# A nanobody against an acidic face of a halobacterial HTH domain

The nanobody covers a strongly acidic surface of an HTH domain protein from Halobacteria, formed by two helical stretches and the loop between them. Aspartates and glutamates surround a small nonpolar patch of leucine and proline.

Target sequence: MRIRRGEFERIRTVLAEADPDEPLTAREILDLLDEHGESFDSAHRVATVLGREADAGPIEVVDGQPYRYRLGEEAR

Starting nanobody: QLQLVESGGGLVQAGGSMRLSCAASGTIRRYVMGWHRQAPGKQRELVAKIFGRAAIYDDSVKGRFTISRDNTKNTVYLQMNSLKVEDTAVYYCAAKLIGNGGKEYWGQGTQVTVSS

A model of the two together, with the target as the first chain:
């Protein structure tokens, strides 16, 4: 029985593979996901999923307008 | 305005290897960089693309071609091994800015001819 991949794991996998040089906005991550065949409804949805994973979790949020995101060291 | 210039094409025997280069006029780090090809009478098709360290390949070239990038030189490479006559085409470098559905920039192309 296969465990279904959740929204965060789909994003995490693509970010880990690309290993970007700079943290990315949710819109940039949306476009990157599309390049990798991982469709999400909106940049807002991406930001919602990643925001849940912040705060001592696997996602680092860099303050700004807009926010930028990167994987924390342990989620790589 | 990003400009792209391909080089490295030419004539090669089937089974041989060739490396293409694409020099960009500015930084490439925020772009999805790619190689496309167009054989006579066919539509231009994706060969490979790369953003950061992640590369994606057309099935017809997997295991034979490798895309890579050097951000300090603003250059993208396509290493082509085990070349087949079917790989004969004009190869184009392309760049698309991530994040904005951005404008695509294209090089002028370099001819690769694989002889049997």
């Amino acid at each position: 029985m296969r465990i279904r991949r959740g929204e965060f794991e789909r994003i995490r996998t693509v970010l880990a593979e690309a290993d970007p040089d700079e943290p990315l906005t949710a819109r940039e991550i949306l476009d990157l996901l599309d390049e990798h065949g991982e469709s999400f409804d909106s940049a807002h949805r991406v930001a919602t999923v990643l925001g849940r994973e912040a705060d001592a979790g696997p996602i680092e949020v860099v303050d700004g307008q807009p926010y930028r995101y990167r994987l924390g060291e342990e989620a790589r | 305005q990003l400009q792209l210039v391909e080089s490295g094409g030419g004539l090669v025997q089937a089974g041989g290897s060739m490396r293409l280069s694409c020099a960009a006029s500015g930084t490439i780090r925020r772009y999805v960089m790619g190689w496309h090809r167009q054989a006579p009478g066919k539509q231009r098709e994706l060969v490979a693309k790369i953003f950061g360290r992640a590369a994606i390949y057309d099935d017809s070239v997997k295991g034979r071609f490798t895309i890579s990038r050097d951000n300090t030189k603003n250059t993208v490479y396509l290493q082509m091994n085990s070349l087949k006559v079917e790989d004969t085409a004009v190869y184009y470098c392309a760049a698309k800015l991530i994040g904005n559905g951005g404008k695509e920039y294209w090089g002028q192309g370099t001819q690769v001819t694989v002889s049997s």

Every structure and binding outcome here is computed rather than measured. Residues are numbered sequentially along each chain, not by an antibody scheme. Swaps are always in the nanobody, and each mutant is built on and compared with the current lead, initially the starting design.

## The three CDRs and the target's carboxylates

G99I replaces a CDR3 glycine whose backbone hydrogen-bonds to target Asp31. The mutant is predicted to bind far worse. No reliable bound arrangement emerges, which suggests that a branched side chain does not fit this close to the helix.

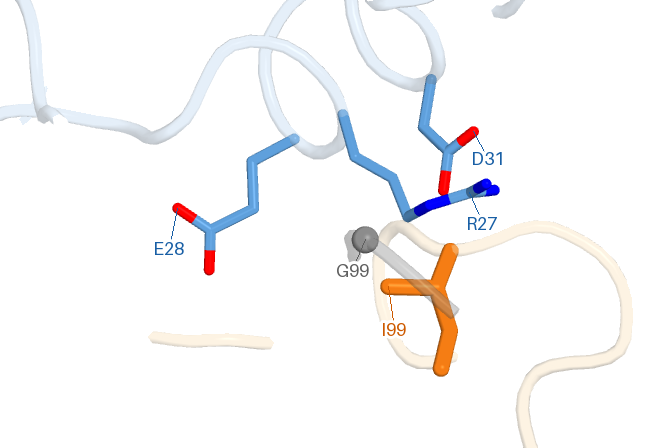
G99I overlaid on the lead's pose near target Arg27, Glu28 and Asp31, with the old residue gray, the new one orange and the target's residues blue. Dashes in these pictures mark polar contacts in a single prediction; the text follows the consensus of the predictions, so the two can differ.

V32T changes a CDR1 valine that rests against target Glu35. It ranks higher and becomes the current lead. Threonine keeps the contact and adds a hydrogen bond, while binder Lys49 and Lys96 lose their salt bridges to Glu35. A hydroxyl probably suits the carboxylate better than the methyl it replaces.

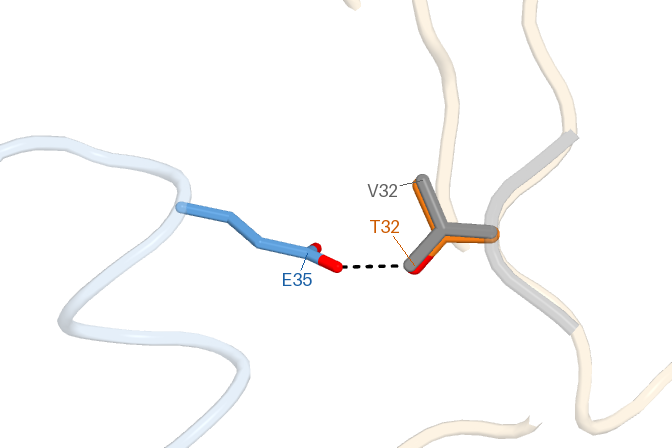
V32T beside target Glu35.

R53K comes with L97R. In CDR2, Arg53 forms a salt bridge with target Asp19 and a backbone-to-backbone hydrogen bond with Ala18; in CDR3, Leu97 only grazes target Asp31. The pair outperforms the lead in silico, and both swaps are kept. Lys53 preserves the arginine's contacts, and Arg97 finds no stable partner. Extra positive charge near an acidic surface may help, but neither swap is tested alone.

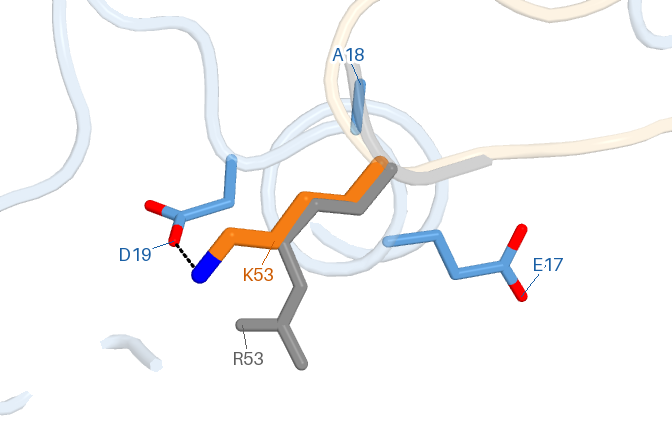
R53K with target Glu17, Ala18 and Asp19.

G99P puts proline in place of the glycine bonded to target Asp31. This mutant scores far below the lead. Pro99 lies against target Arg27 and Glu28, the backbone bond to Asp31 passes to binder Asn100, and binder Ile98 loses target Leu32. Proline has no amide hydrogen and restricts the backbone, so it probably forces CDR3 into a poorer fit.

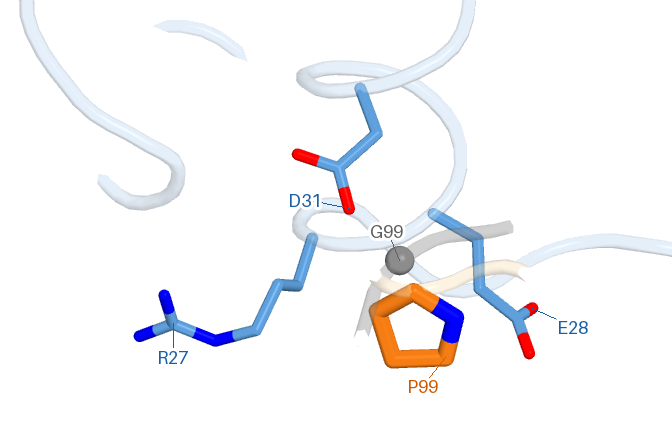
G99P near target Arg27, Glu28 and Asp31.

## Around the target loop and its nonpolar patch

R29N, A54K and N100Y alter all three CDRs. Binder Arg29 pairs with target Asp21, Ala54 sits against target Glu17 and Ala18, and Asn100 brushes target Asp31. Together the swaps are expected to reduce affinity and are dropped. Asn29 hydrogen-bonds to Asp21, Lys54 gains a salt bridge to Glu17 and reaches target His36, and Tyr100 stays peripheral. Binder Arg97 also pairs with target Glu28, so new salt bridges do not guarantee a gain.

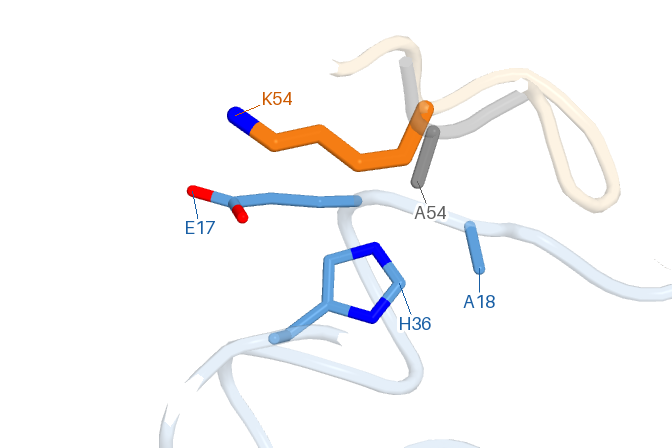
A54K with target Glu17, Ala18 and His36.

R30I is paired with F51L. Arg30 in CDR1 bridges target Glu22 and Glu28, close to the like charge of target Arg68, while Phe51 in CDR2 covers target Pro20, Leu24 and Leu32. The mutant ranks far lower and cannot be placed on the target with confidence. Leucine may be too small to cover the nonpolar patch, though the swap at position 30 could also contribute.

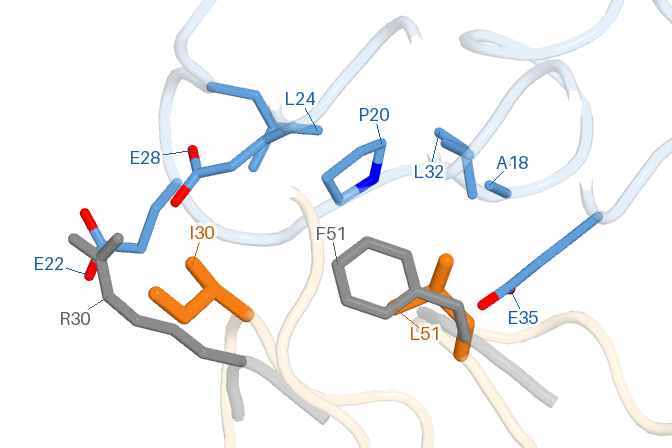
F51L and R30I among target Pro20, Glu22, Leu24, Glu28 and Leu32.

R29G, T32V and K103L replace the arginine paired with target Asp21, the threonine bonded to target Glu35, and a CDR3 lysine with no lasting contact. Predicted binding is about the same, and the lead stays. Binder positions 29 and 71 lose their polar bonds to Asp21, position 32 loses its hydrogen bond, and Ile98 leaves target Leu32. Binder Lys49 and Lys96 regain their salt bridges to Glu35, which may compensate.

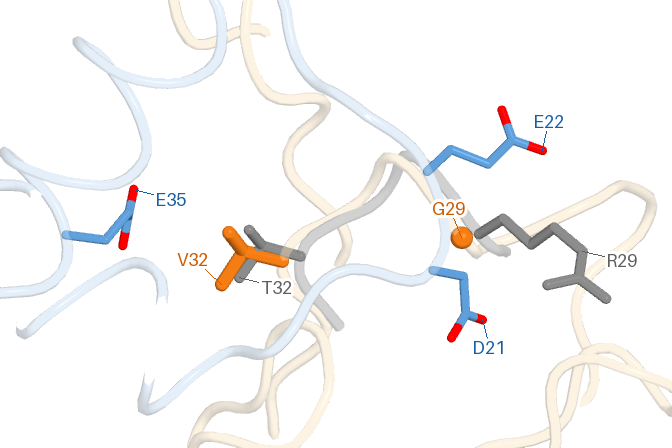
T32V and R29G with target Asp21, Glu22 and Glu35.

R30K, K53R and A54W change the binder's partners for target Glu22 and Glu28, for Asp19, and for Glu17 and Ala18, respectively. The combination underperforms badly in silico. Lys30 keeps only the Glu28 salt bridge, Arg53 matches the lysine's contacts, and Trp54 spreads to target Glu35 and His36, hydrogen-bonding to the latter. Its bulk is a plausible cause, although the effects are not separated.

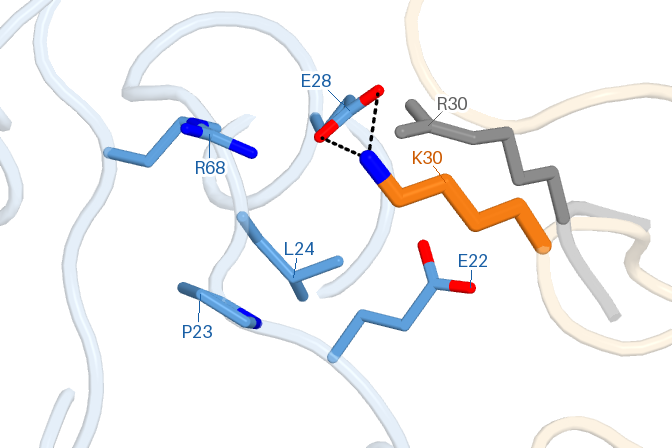
R30K near target Glu22, Leu24, Glu28 and Arg68.

## Contacts along the two helices

R29Y and K53N remove the charges paired with target Asp21 and Asp19, while I98K replaces a CDR3 isoleucine lying against target Glu28, Asp31 and Leu32. This triple mutant is predicted to bind much worse. With no dependable model of the complex, the cause is uncertain: it could be the missing salt bridges, a charge placed against Leu32, or both.

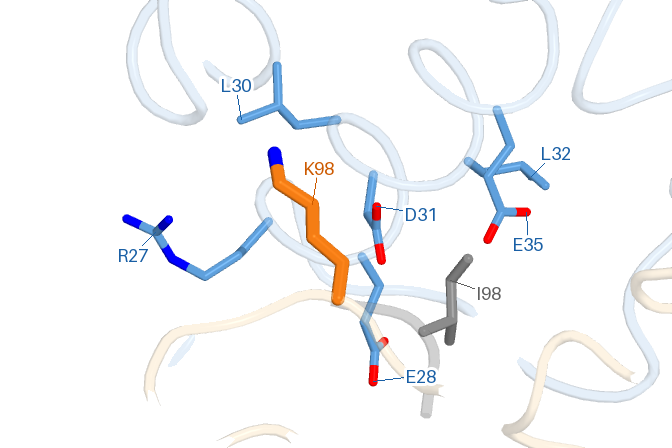
I98K overlaid on the lead's pose, near target Glu28, Asp31, Leu32 and Glu35.

K49A trims a CDR2 lysine that now only skims target Glu35. It ranks about level with the lead and is not adopted. Ala49 makes no persistent contact, and the lysine appears to contribute little in this background.

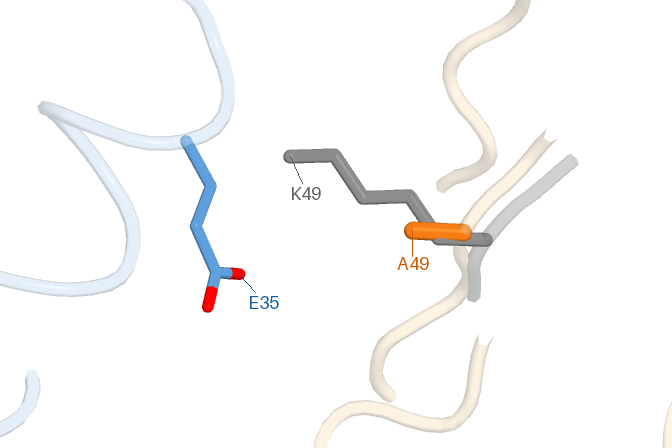
K49A beside target Glu35.

T32Q, A54F and N100Y replace the threonine bonded to target Glu35, the alanine against target Glu17 and Ala18, and the asparagine at the edge of target Asp31. The result scores far below the lead. Gln32 hardly reaches Glu35, Phe54 extends to target His36, and Tyr100 grazes target Arg27. Binder Ile56 loses His36 and binder Ile98 loses Asp31 and Leu32, suggesting that the larger side chains together unseat existing packing.

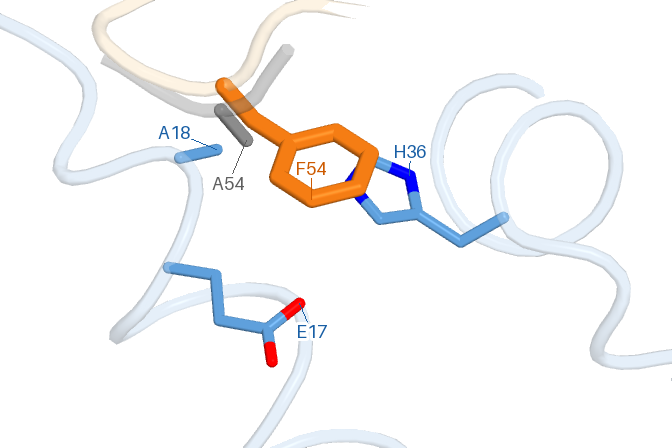
A54F with target Glu17, Ala18 and His36.

## CDR1 and target Glu22

R30L, A55P and G101P replace the arginine that bridges target Glu22 and Glu28 near Arg68, plus a CDR2 and a CDR3 residue without regular target contact. The mutant is predicted to bind better and becomes the current lead. Leu30 rests against Glu22, binder Arg29 now pairs with that glutamate, and binder Lys96 bridges target Asp31 and Glu35. Neither proline engages the target. Less repulsion from Arg68 and stiffer loops are both plausible, but no single swap can be credited.

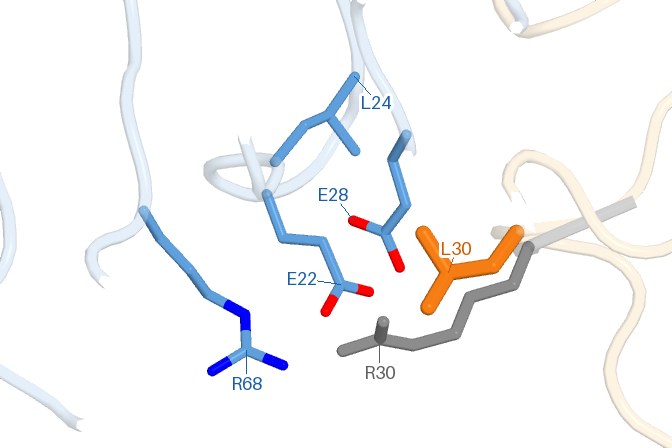
R30L among target Glu22, Leu24, Glu28 and Arg68.

R29N, L30Y and A54I change both CDR1 partners of target Glu22 and the alanine facing target Glu17 and Ala18. They are expected to reduce affinity sharply. Asn29 hydrogen-bonds to Glu22, Tyr30 adds target Leu24, and Ile54 reaches target His36, while binder Lys96 loses its salt bridges. Bulk at position 30 or 54 may shift the nanobody enough to disturb CDR3.

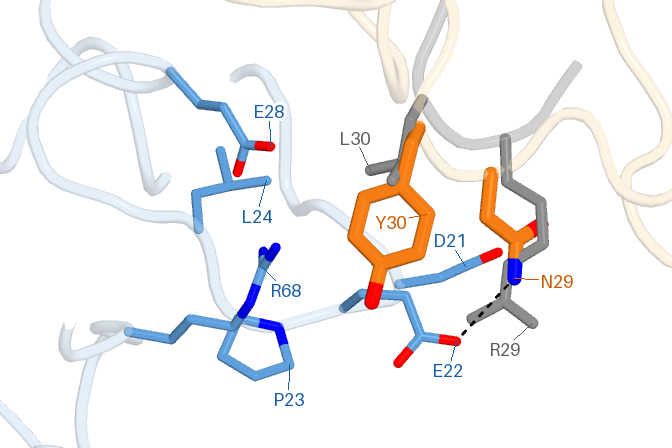
L30Y and R29N near target Asp21, Glu22, Leu24 and Glu28.

R29S and K96N remove the binder charges paired with target Glu22 and with target Asp31 and Glu35. The ranking is essentially unchanged, and the lead is retained. Ser29 hydrogen-bonds to Glu22, and Asn96 scarcely meets Glu35. These salt bridges seem to add little net benefit, perhaps because water solvates the separated charges nearly as well.

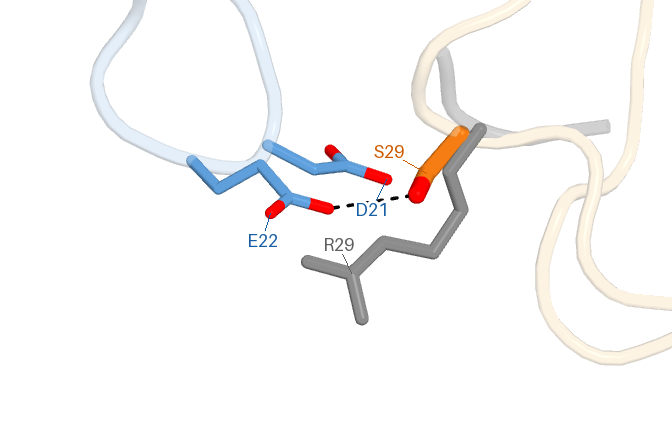
R29S beside target Asp21 and Glu22.

## CDR3 and CDR2 against the helices

K49N and I98W replace the lysine skimming target Glu35 and the isoleucine seated on target Glu28, Asp31 and Leu32. The mutant ranks much lower. Asn49 has no firm contact, and Trp98 trades Asp31 for target Leu24. Binder Phe51 moves from target Pro20 and Leu24 to His36, and binder Ala54 loses target Ala18. Since Lys49 was dispensable earlier, the likelier cause is tryptophan crowding Phe51 out of its place.

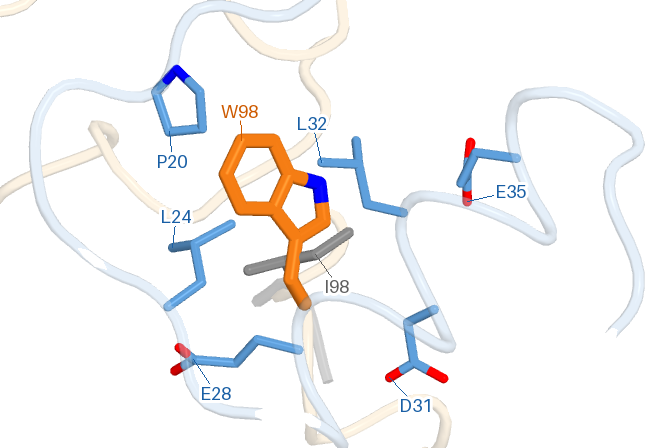
I98W among target Pro20, Leu24, Glu28, Asp31 and Leu32.

G99K introduces a positive side chain at the glycine whose backbone bonds to target Asp31. It underperforms the lead by a wide margin in silico, and no convincing complex is found. As with isoleucine and proline, the position seems to need glycine's small size or backbone freedom, even with acidic residues nearby.

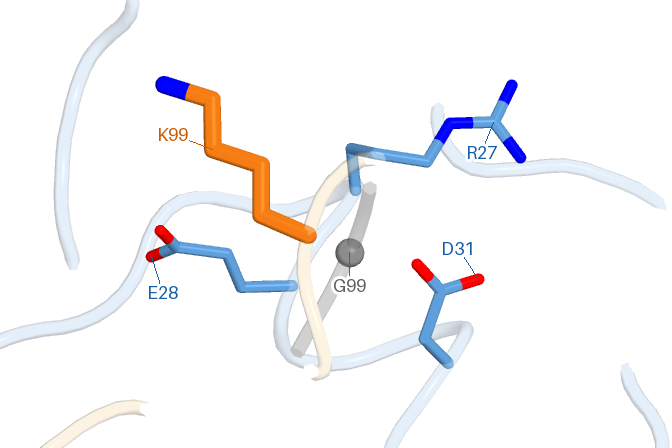
G99K near target Arg27, Glu28 and Asp31.

A54E alone replaces the alanine against target Glu17 and Ala18. Predicted binding is far worse. Glu54 brings its negative charge close to Glu17 and extends to target His36. Repulsion probably contributes, but size may too: every larger residue tried here reaches His36 and belongs to a lower-ranking mutant, whatever its charge.

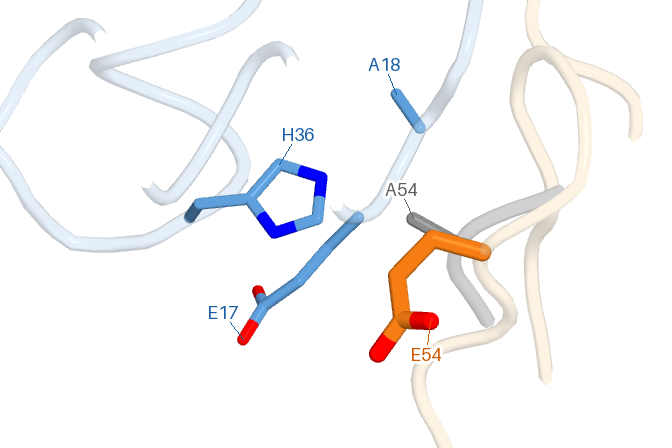
A54E with target Glu17, Ala18 and His36.

## The whole interface

The best design carries V32T, R53K, L97R, R30L, A55P and G101P. It is predicted to bind far better than the starting nanobody, and its interface is modelled with confidence.

Final nanobody: QLQLVESGGGLVQAGGSMRLSCAASGTIRLYTMGWHRQAPGKQRELVAKIFGKAPIYDDSVKGRFTISRDNTKNTVYLQMNSLKVEDTAVYYCAAKRIGNPGKEYWGQGTQVTVSS

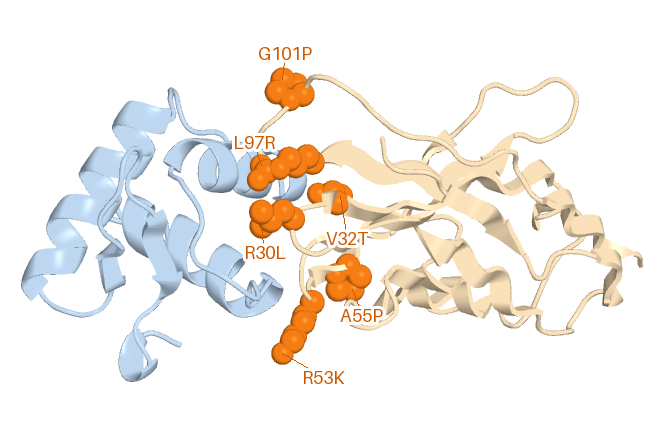
The final complex, with the target pale blue, the nanobody pale orange and side chains that differ from the start as orange spheres.

The predictions favor a compact nonpolar center, with binder Phe51 over target Pro20, Leu24 and Leu32, and binder Ile98 against target Glu28, Asp31 and Leu32. Backbone hydrogen bonds flank it, from binder Gly99 to target Asp31 and from binder Lys53 to target Ala18. Glycine is preferred at position 99, alanine at 54, and a small hydroxyl-bearing threonine at 32, facing target Glu35. Binder Ile56 on target Glu35 and His36, and framework Asn71 on target Asp21, also take part but are untested.

Around this center, the favored design has leucine at position 30, near target Arg68, and meets the target's carboxylates with Arg29, Lys53, Lys96 and Arg97, the last now paired with target Glu28. The charges at binder positions 29, 49 and 96 appear replaceable. The predictions argue against any side chain at 99 and an acidic one at 54 and, less directly, against bulk at 54, a smaller residue at 51, and a charged or oversized one at 98.